A binder for this methyltransferase domain from Nocardia faces a mixed chemical problem. The site offers backbone groups that need hydrogen-bond partners, nonpolar side chains that gain from being covered, and charged residues that are costly to take out of water. One small fold has to accommodate all three.

Target sequence: MPGARFQVADAVRLGADPAAAAELGAFDTIVDSALFHIFREDPGTRAAYVRSLHALCVPGGLVHVLALSDIDPGFGPRISDRLLRESFDAGWELEDLRPASYRGRVTPVVADQVAGLHVAENGTVETAAWLARVRRV

Starting minibinder, 73 residues: MKLEKLLEKELKVTPEEFKKMTEEEVMELIYDAVQDYLEETKGDDFSAFSISYLVLAREDDDELNIFIFKKAN

Predicted structure:
Amino acid sequence: MPGARFQVADAVRLGADPAAAAELGAFDTIVDSALFHIFREDPGTRAAYVRSLHALCVPGGLVHVLALSDIDPGFGPRISDRLLRESFDAGWELEDLRPASYRGRVTPVVADQVAGLHVAENGTVETAAWLARVRRV
Amino acid sequence: MKLEKLLEKELKVTPEEFKKMTEEEVMELIYDAVQDYLEETKGDDFSAFSISYLVLAREDDDELNIFIFKKAN
């Protein structure tokens, strides 16, 4: 069983500071879950974040992104598939982008906004998402 | 954006097994690890609608680097 090493890092800063990124090394697989979509309305930070991913990913490596989709009404920072295509442009090759599901938990904060959706017995709802796979060129 | 470490937990797969997993399998593996952690340590304190995280992996080290975030207020 492999060990996992957890580190606290500012991913946006790593892309903006090559020395910090070089200290971590580079990775052949990166998984972004529900993180990219936070930058929906901040193009500057979004671009810096994607540069951080580029610095962290080896040439030929992969980044997988799971983000909330705007295809259906829902809660949270829902994005279009176009935002993914546009953000992972120069330096990336988009290999796949498809509809997917994200399991969100119904909390008191979101209860009114998920009313009318089917809430499973364990207190979760399935919401529309995008699952993208981009290759570092 | 300020990122906070959320999770310290060993994954139950080898790096070679991880490379062979489908995208959906990887997403489920990490989601389950985060949910197990929250149930064991925080209960509903971290039961946000979504939990934002970044996983960094490379096969040469036999290690996965996981950075789990929630957006700081």
């Amino acid at each position: 069983m492999p060990g996992a090493r957890f580190q606290v890092a500012d991913a946006v800063r790593l892309g903006a500071d090559p020395a910090a990124a070089a200290e971590l090394g580079a990775f052949d697989t990166i998984v972004d879950s529900a993180l990219f979509h936070i930058f929906r309305e901040d193009p500057g930070t979004r671009a810096a974040y994607v540069r951080s991913l580029h610095a962290l990913c080896v040439p030929g490596g992969l980044v997988h992104v799971l983000a909330l989709s705007d295809i259906d009404p829902g809660f949270g920072p829902r994005i279009s598939d176009r935002l993914l295509r546009e953000s992972f442009d120069a330096g990336w090759e988009l290999e796949d982008l498809r509809p997917a599901s994200y399991r969100g938990r119904v909390t008191p904060v979101v209860a009114d906004q998920v009313a009318g959706l089917h809430v499973a017995e364990n207190g979760t709802v399935e919401t529309a998402a995008w699952l993208a796979r981009v290759r570092r060129v | 954006m300020k990122l906070e470490k959320l999770l310290e937990k060993e994954l139950k797969v080898t790096p070679e097994e991880f490379k062979k997993m489908t995208e959906e399998e990887v997403m489920e593996l990490i989601y389950d690890a985060v949910q197990d952690y929250l149930e064991e340590t925080k209960g509903d304190d971290f039961s946000a609608f979504s939990i934002s995280y970044l996983v960094l992996a490379r096969e040469d080290d036999d290690e996965l680097n996981i950075f789990i975030f929630k957006k700081a207020n």

All structures and outcomes here are computed predictions of the interface, not laboratory measurements. Each mutant is made from the best design so far and compared with it, and its swaps are carried forward only where stated.

## Mutant 1: positions 54 and 67

L54→V/F67→G is predicted to weaken binding. In the binder's second strand, L54 rests against target I30, D32, L35 and L53, whereas valine meets only target Y49. In the third strand, glycine gives up the packing of F67 against target Q7 and A9. Both swaps remove nonpolar surface, and either could account for the loss.

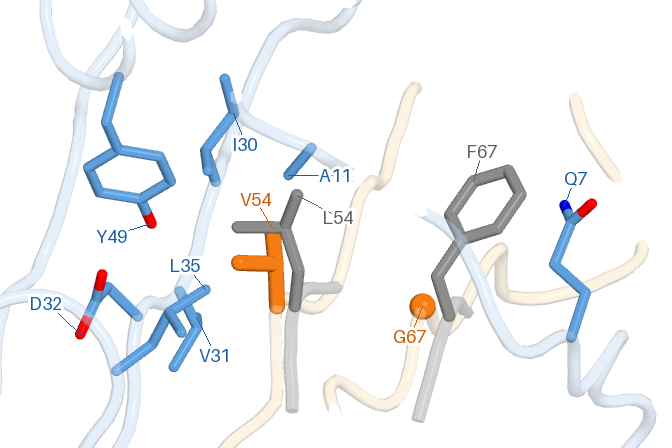
L54→V/F67→G near target Q7, I30, L35 and Y49, with old side chains gray, new ones orange and target residues blue. Dashes in these pictures mark polar contacts in a single prediction; some don't hold up in repeat predictions, and the text doesn't count them.

## Mutant 2: positions 24 and 64

E24→D/L64→F leaves predicted affinity about the same. E24, in the binder's second helix, only grazes target R98 and L131, so shortening it sacrifices little. Binder position 64 pairs with target G3 and R5 through backbone hydrogen bonds, which phenylalanine preserves.

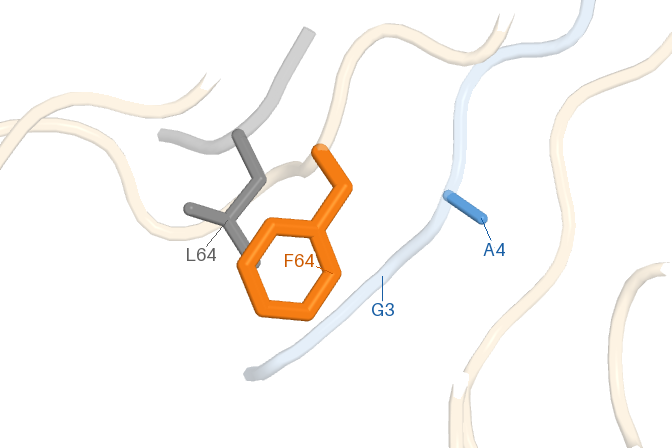
L64→F beside target G3 and A4.

## Mutant 3: positions 59 and 66

Little change in binding is expected from E59→D/I66→F. Either acid at binder position 59 makes a backbone hydrogen bond to target D28 while sitting near its like charge. Phenylalanine at 66 keeps isoleucine's contacts with target R5 and F6 and adds A4 and Q7, but contacts also come and go elsewhere, with no net benefit.

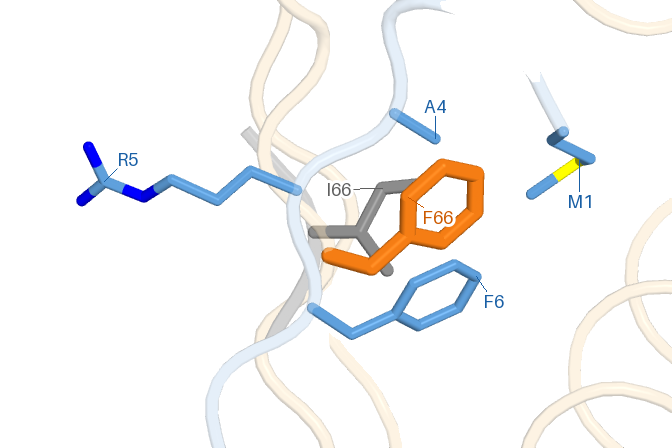
I66→F among target A4, R5 and F6.

## Mutant 4: positions 5 and 15

With K5→M/P15→D, modelled binding is essentially unchanged. Binder K5 brushes target F6 and binder P15 lies against target P2, while neither replacement holds a steady contact. Both side chains appear dispensable in this pose.

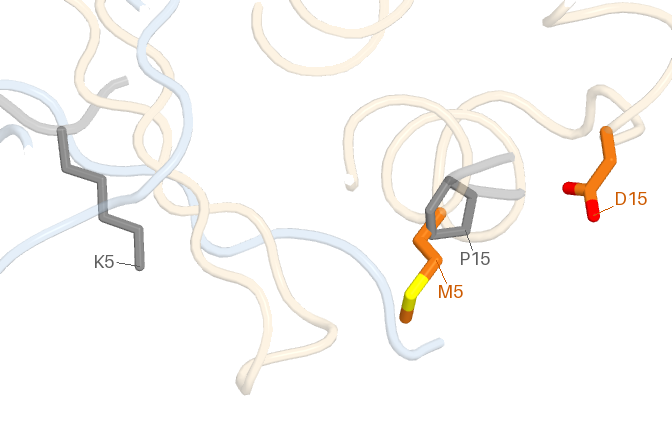
K5→M/P15→D, with the old binder laid onto the new pose.

## Mutant 5: positions 14 and 66

T14→V/I66→D is predicted to weaken binding greatly, and no reliable complex emerges. Binder T14 scarcely reaches target P2, but I66 pairs with the backbone of target R5 and lies against F6. Placing a carboxylate beside that aromatic ring is the likelier cause, although the swaps are not tested separately.

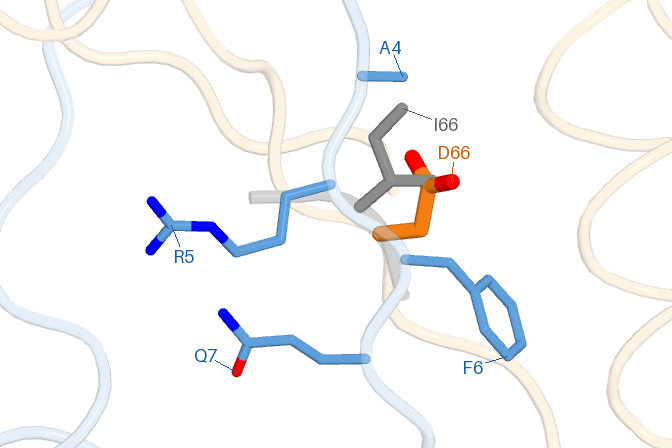
I66→D near target A4, R5, F6 and Q7.

## Mutant 6: positions 8 and 57

E8→D/A57→F has no appreciable effect on expected affinity. Binder D8 gains a salt bridge with target R5. At binder position 57, phenylalanine retains the backbone pairing with target D28 and T29 and lays its ring against T29. Added contacts alone evidently do not guarantee an improvement.

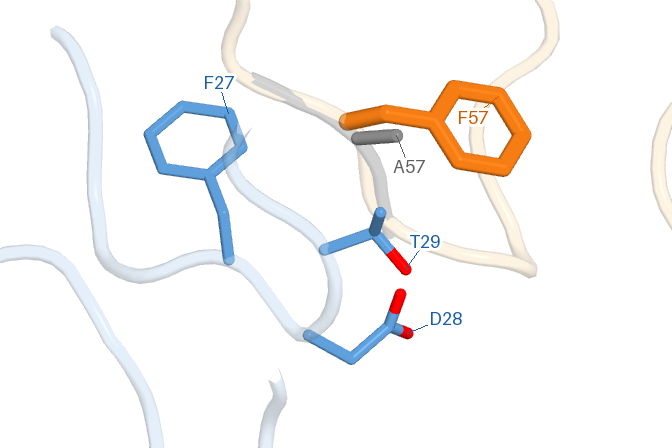
A57→F beside target F27, D28 and T29.

## Mutant 7: positions 48 and 49

A48→D/F49→L is predicted to strengthen binding, and both swaps are carried forward. F49, in a binder loop, occupies a nonpolar patch formed by target F75, V110, V114 and V125. Leucine keeps these partners and adds Q113, though it loses the G104 contact and a backbone bond to R105. Binder D48 only skims the target. A flexible aliphatic side chain may fit the patch better, or aspartate may favor a useful loop shape.

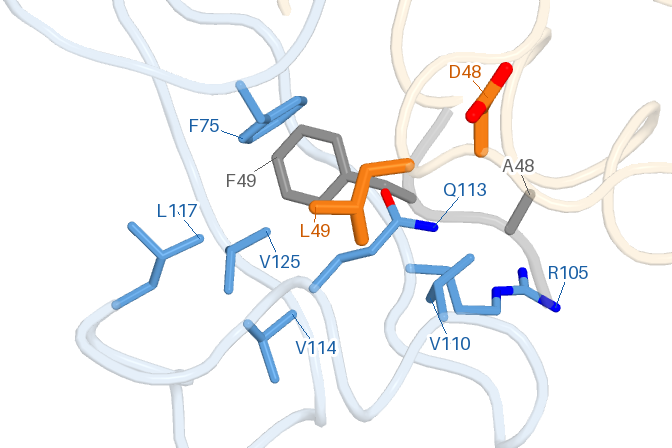
A48→D/F49→L near target F75, V110, Q113, V114 and V125.

## Mutant 8: positions 58 and 66

R58→I/I66→V is expected to reduce affinity sharply, leaving the binder without a dependable placement. Binder R58 lies along target F27 and hydrogen-bonds to the backbone of L24 and A26, which an isoleucine side chain cannot do. Valine at 66 offers target F6 less surface. Either loss, or both, may be responsible.

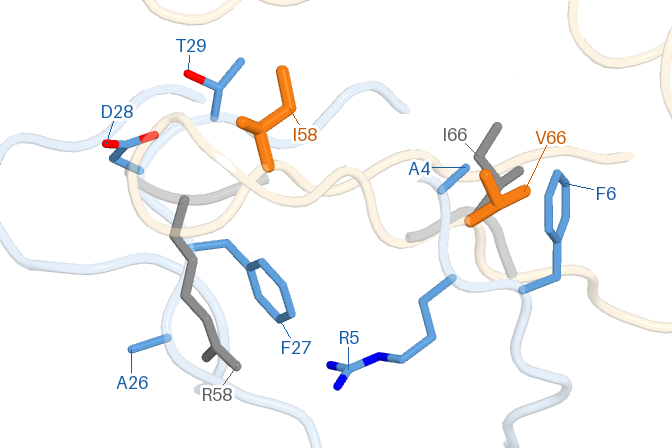
R58→I/I66→V near target R5, F6, A26 and F27.

## Mutant 9: positions 50 and 58

Weaker binding is predicted for S50→Y/R58→K. Where binder S50 touches only target Y102, tyrosine also reaches A34, H37, L68, G76 and P77. Lysine stays against target F27 but lacks arginine's hydrogen bonds, and binder L49 loses target V125. The broader tyrosine contact may fail to repay these losses, or may itself disturb the loop.

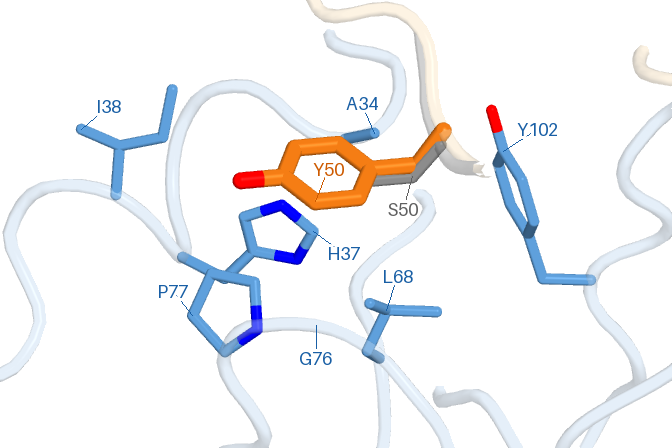
S50→Y among target A34, H37, L68, P77 and Y102.

## Mutant 10: positions 51 and 57

I51→A/A57→F is expected to enhance affinity greatly, and this mutant becomes the best design so far. Alanine keeps the backbone hydrogen bond to target Y102, and F57 again adds packing against target T29. The pose shifts, allowing binder M1 to hydrogen-bond with target D10 and A11 and to contact L35.

Since A57→F brings no gain alongside E8→D, the benefit may depend on trimming position 51 or on the altered loop at 48 and 49. Neither new swap can be credited alone.

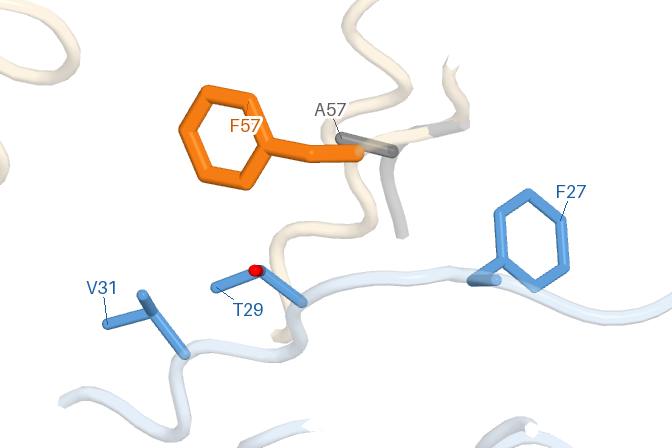
A57→F beside target F27, T29 and V31.

## Mutant 11: positions 47 and 56

S47→I/L56→W is predicted to weaken binding severely, and the complex can no longer be modelled with confidence. Binder S47 pairs with target R105 through its backbone, as isoleucine should also be able to do. Binder L56 fits against target F27 and I30, so crowding by the much larger indole is the more plausible explanation.

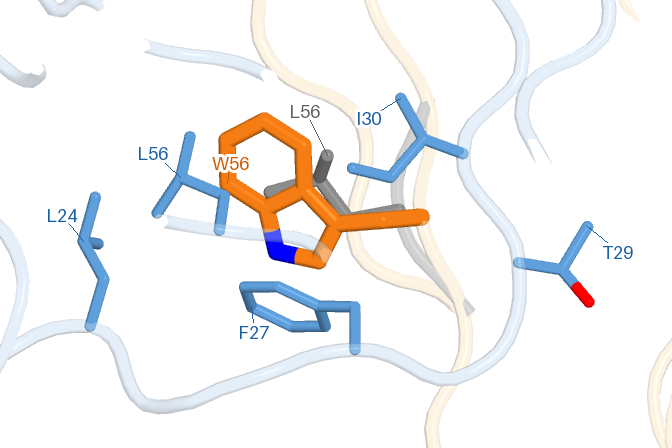
L56→W near target L24, F27, I30 and the target's own L56.

## Mutant 12: positions 46 and 58

A large fall in affinity is expected for F46→Y/R58→P. Binder position 46 has little target contact with either ring. Proline still meets target F27, but loses the hydrogen bond to L24 and, lacking an amide hydrogen, may distort the binder's second strand. The binder moves, and its M1 releases target D10, A11 and L35.

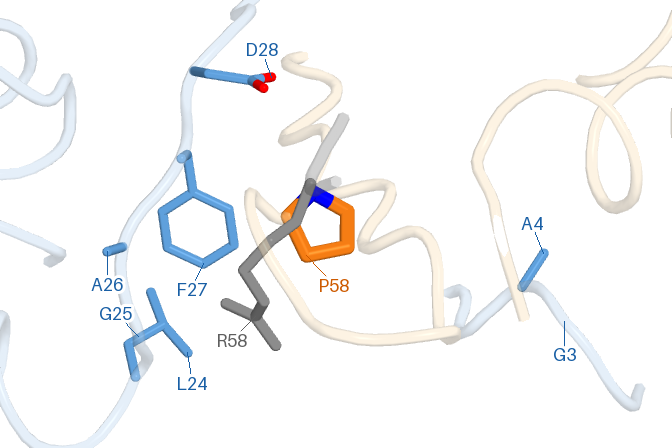
R58→P near target L24, A26, F27 and D28.

## Mutant 13: positions 53 and 54

Y53→D/L54→A is predicted to weaken binding drastically, with no credible bound arrangement. Binder Y53 pairs with and covers target S33, while L54 contacts target I30. Aspartate is a poor strand former and alanine removes most of leucine's nonpolar surface, so together they probably undermine the strand pairing.

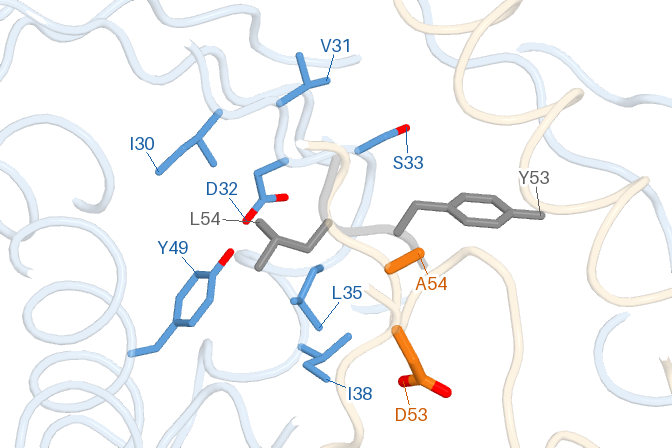
Y53→D/L54→A near target I30, D32, S33 and L35.

## Mutant 14: positions 30 and 56

I30→L/L56→F is expected to reduce affinity substantially. Binder position 30 still touches target V31, and F56 keeps target F27 and I30 while adding the target's own L56. These local contacts do not explain the loss. However, the pose shifts and binder M1 loses its hold, which suggests, as with tryptophan, that extra bulk at 56 is hard to accommodate.

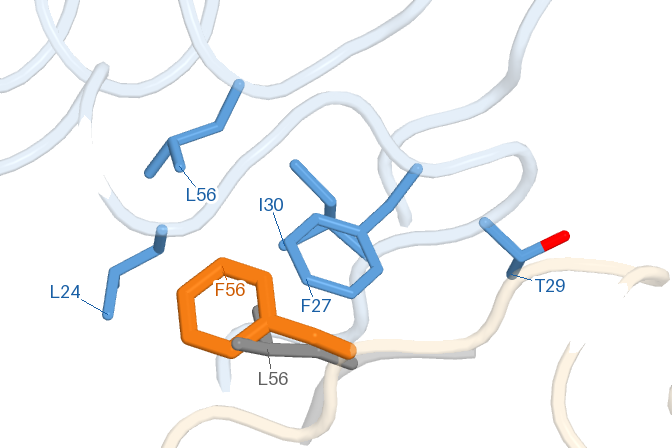
L56→F near target L24, F27, I30 and L56.

## Mutant 15: positions 51 and 69

After A51→E/F69→L, predicted binding is much as before. Glutamate preserves the backbone hydrogen bond to target Y102, and leucine replaces phenylalanine against target F6. Binder position 51 thus makes the same bond with three different side chains and does not seem to require alanine.

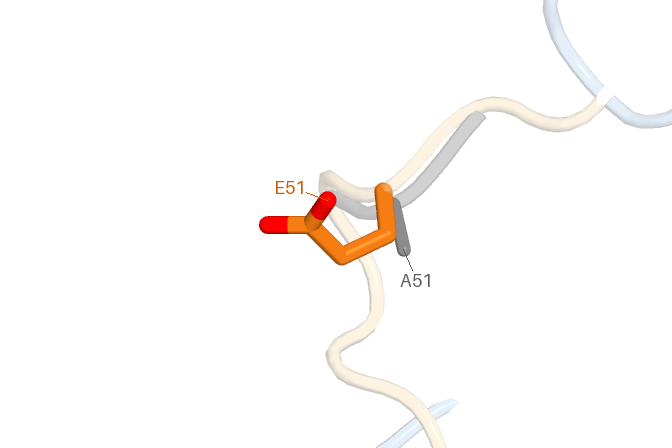
A51→E in the binder.

## Mutant 16: positions 46 and 47

F46→Y/S47→K is predicted to weaken binding markedly. Neither ring at binder position 46 makes steady contact, but K47 loses serine's backbone pairing with target R105 and only grazes V110. The pose shifts, and binder L49 loses its hydrogen bond to target Y102. Repulsion between lysine and R105 is plausible, although F46→Y has now appeared in two much poorer mutants and may contribute.

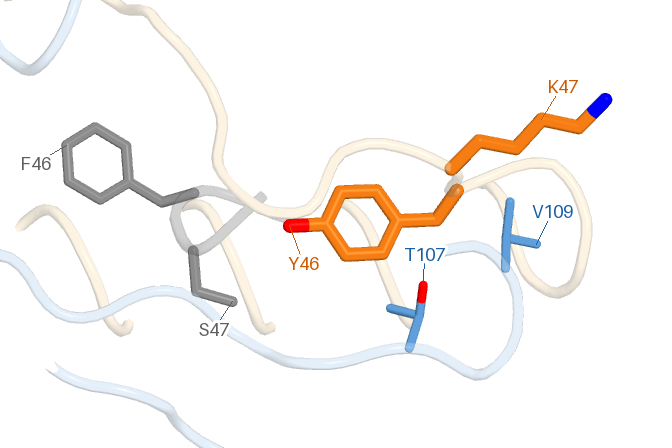
F46→Y/S47→K near target T107 and V109, with the old binder laid onto the new pose.

## Mutant 17: positions 5 and 30

K5→D/I30→M is expected to reduce affinity steeply. In the best design so far, binder K5 lies against target F6 and Q7 and hydrogen-bonds to the backbone of both. Aspartate keeps none of this, methionine at 30 loses target V31, and binder M1 is displaced as the pose changes. The earlier tolerance of K5→M probably reflects a pose in which the lysine is hardly engaged.

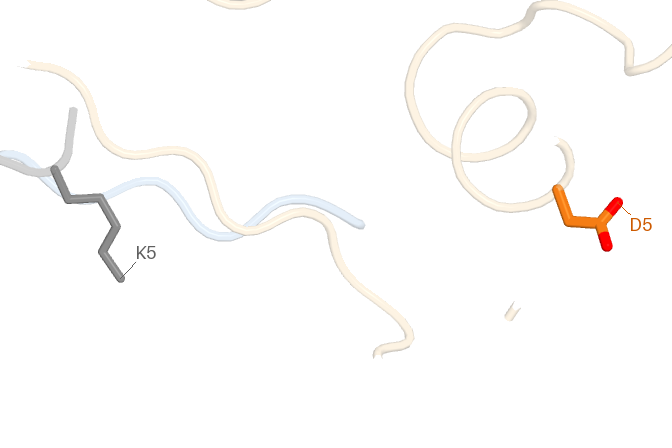
K5→D, with the old binder laid onto the new pose.

## Mutant 18: positions 5 and 53

Much weaker binding is predicted for K5→N/Y53→Q. Glutamine keeps the backbone pairing with target S33 but not tyrosine's packing. Asparagine loses target F6 and Q7, and binder M1 again leaves its site. A neutral replacement thus behaves like the acidic one, which points to the loss of lysine's contacts more than to negative charge, though neither swap at 5 is isolated.

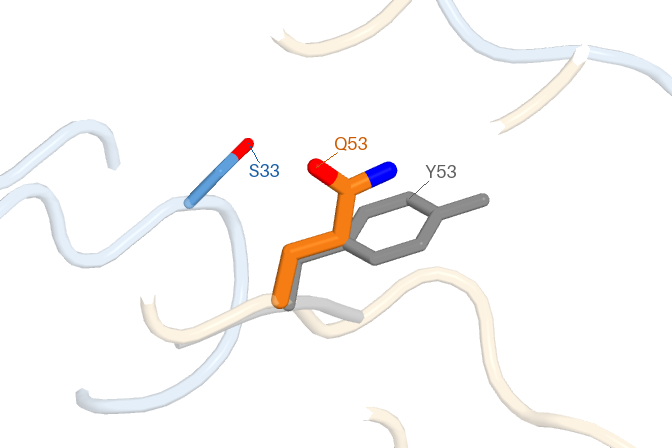
Y53→Q beside target S33.

## Mutant 19: positions 23 and 47

E23→S/S47→V is predicted to strengthen binding, and both swaps are kept. Binder E23 hydrogen-bonds to target H64 and forms a salt bridge with R133, but lies near the like charge of D96. Serine keeps the H64 bond and the contact with target L131, shedding both the salt bridge and the likely repulsion. Valine maintains the pairing with target R105 and may favor the extended backbone it requires. Binder E28 also regains a salt bridge with target R103. Either swap could supply the gain.

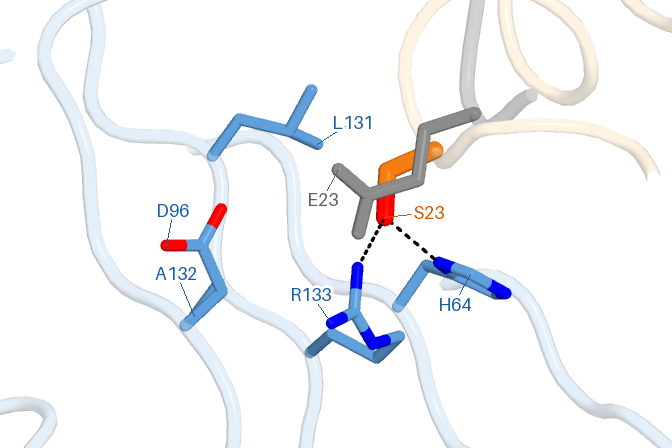
E23→S near target H64, D96, L131 and R133.

## What the target asks of a binder

The best design overall is mutant 19, which carries E23→S/S47→V/A48→D/F49→L/I51→A/A57→F and is predicted to bind far more strongly than the starting design.

Final sequence: MKLEKLLEKELKVTPEEFKKMTSEEVMELIYDAVQDYLEETKGDDFVDLSASYLVLFREDDDELNIFIFKKAN

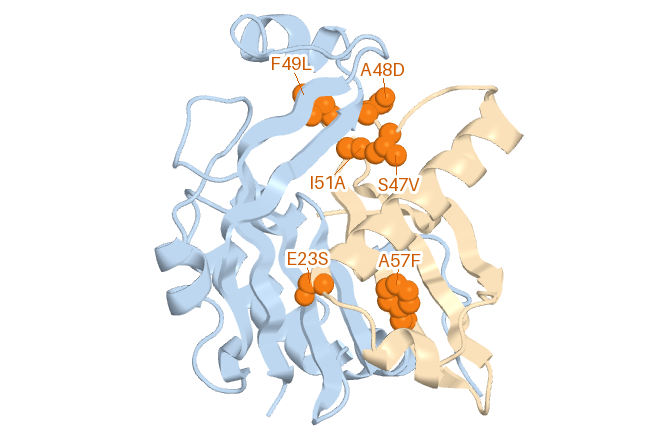
The final complex, with the target pale blue, the binder pale orange and side chains that differ from the start as orange spheres.

The predictions favor an interface built on backbone pairing in three places. Binder Y53, V55 and F57 run along the target stretch from D28 to S33. Binder M1, L3 and K5 pair with target A11, A9 and Q7, with the methionine against L35, I38 and F39. Binder V47, L49 and A51 hold target R105 and Y102.

Around this framework, the favored binder side chains are leucine at 49 for the patch around target F75 and V110, leucine at 56 against target F27 and I30, and phenylalanine at 57 over target T29 and V31. Lysine at 5, tyrosine at 53, leucine at 54 and arginine at 58 are best retained. A small, neutral hydrogen-bonding residue appears to suit position 23 and valine suits 47, while 51 and 69 tolerate some variation.

The predictions disfavor aromatic bulk at binder position 56, proline or aspartate in the pairing strand at 58 and 53 respectively, and lysine at 47, and large losses repeatedly accompany displacement of the binder's N-terminus. Because the swaps come in pairs, these preferences remain inferences, and position 5 suggests that a tolerance seen in one pose need not survive in another.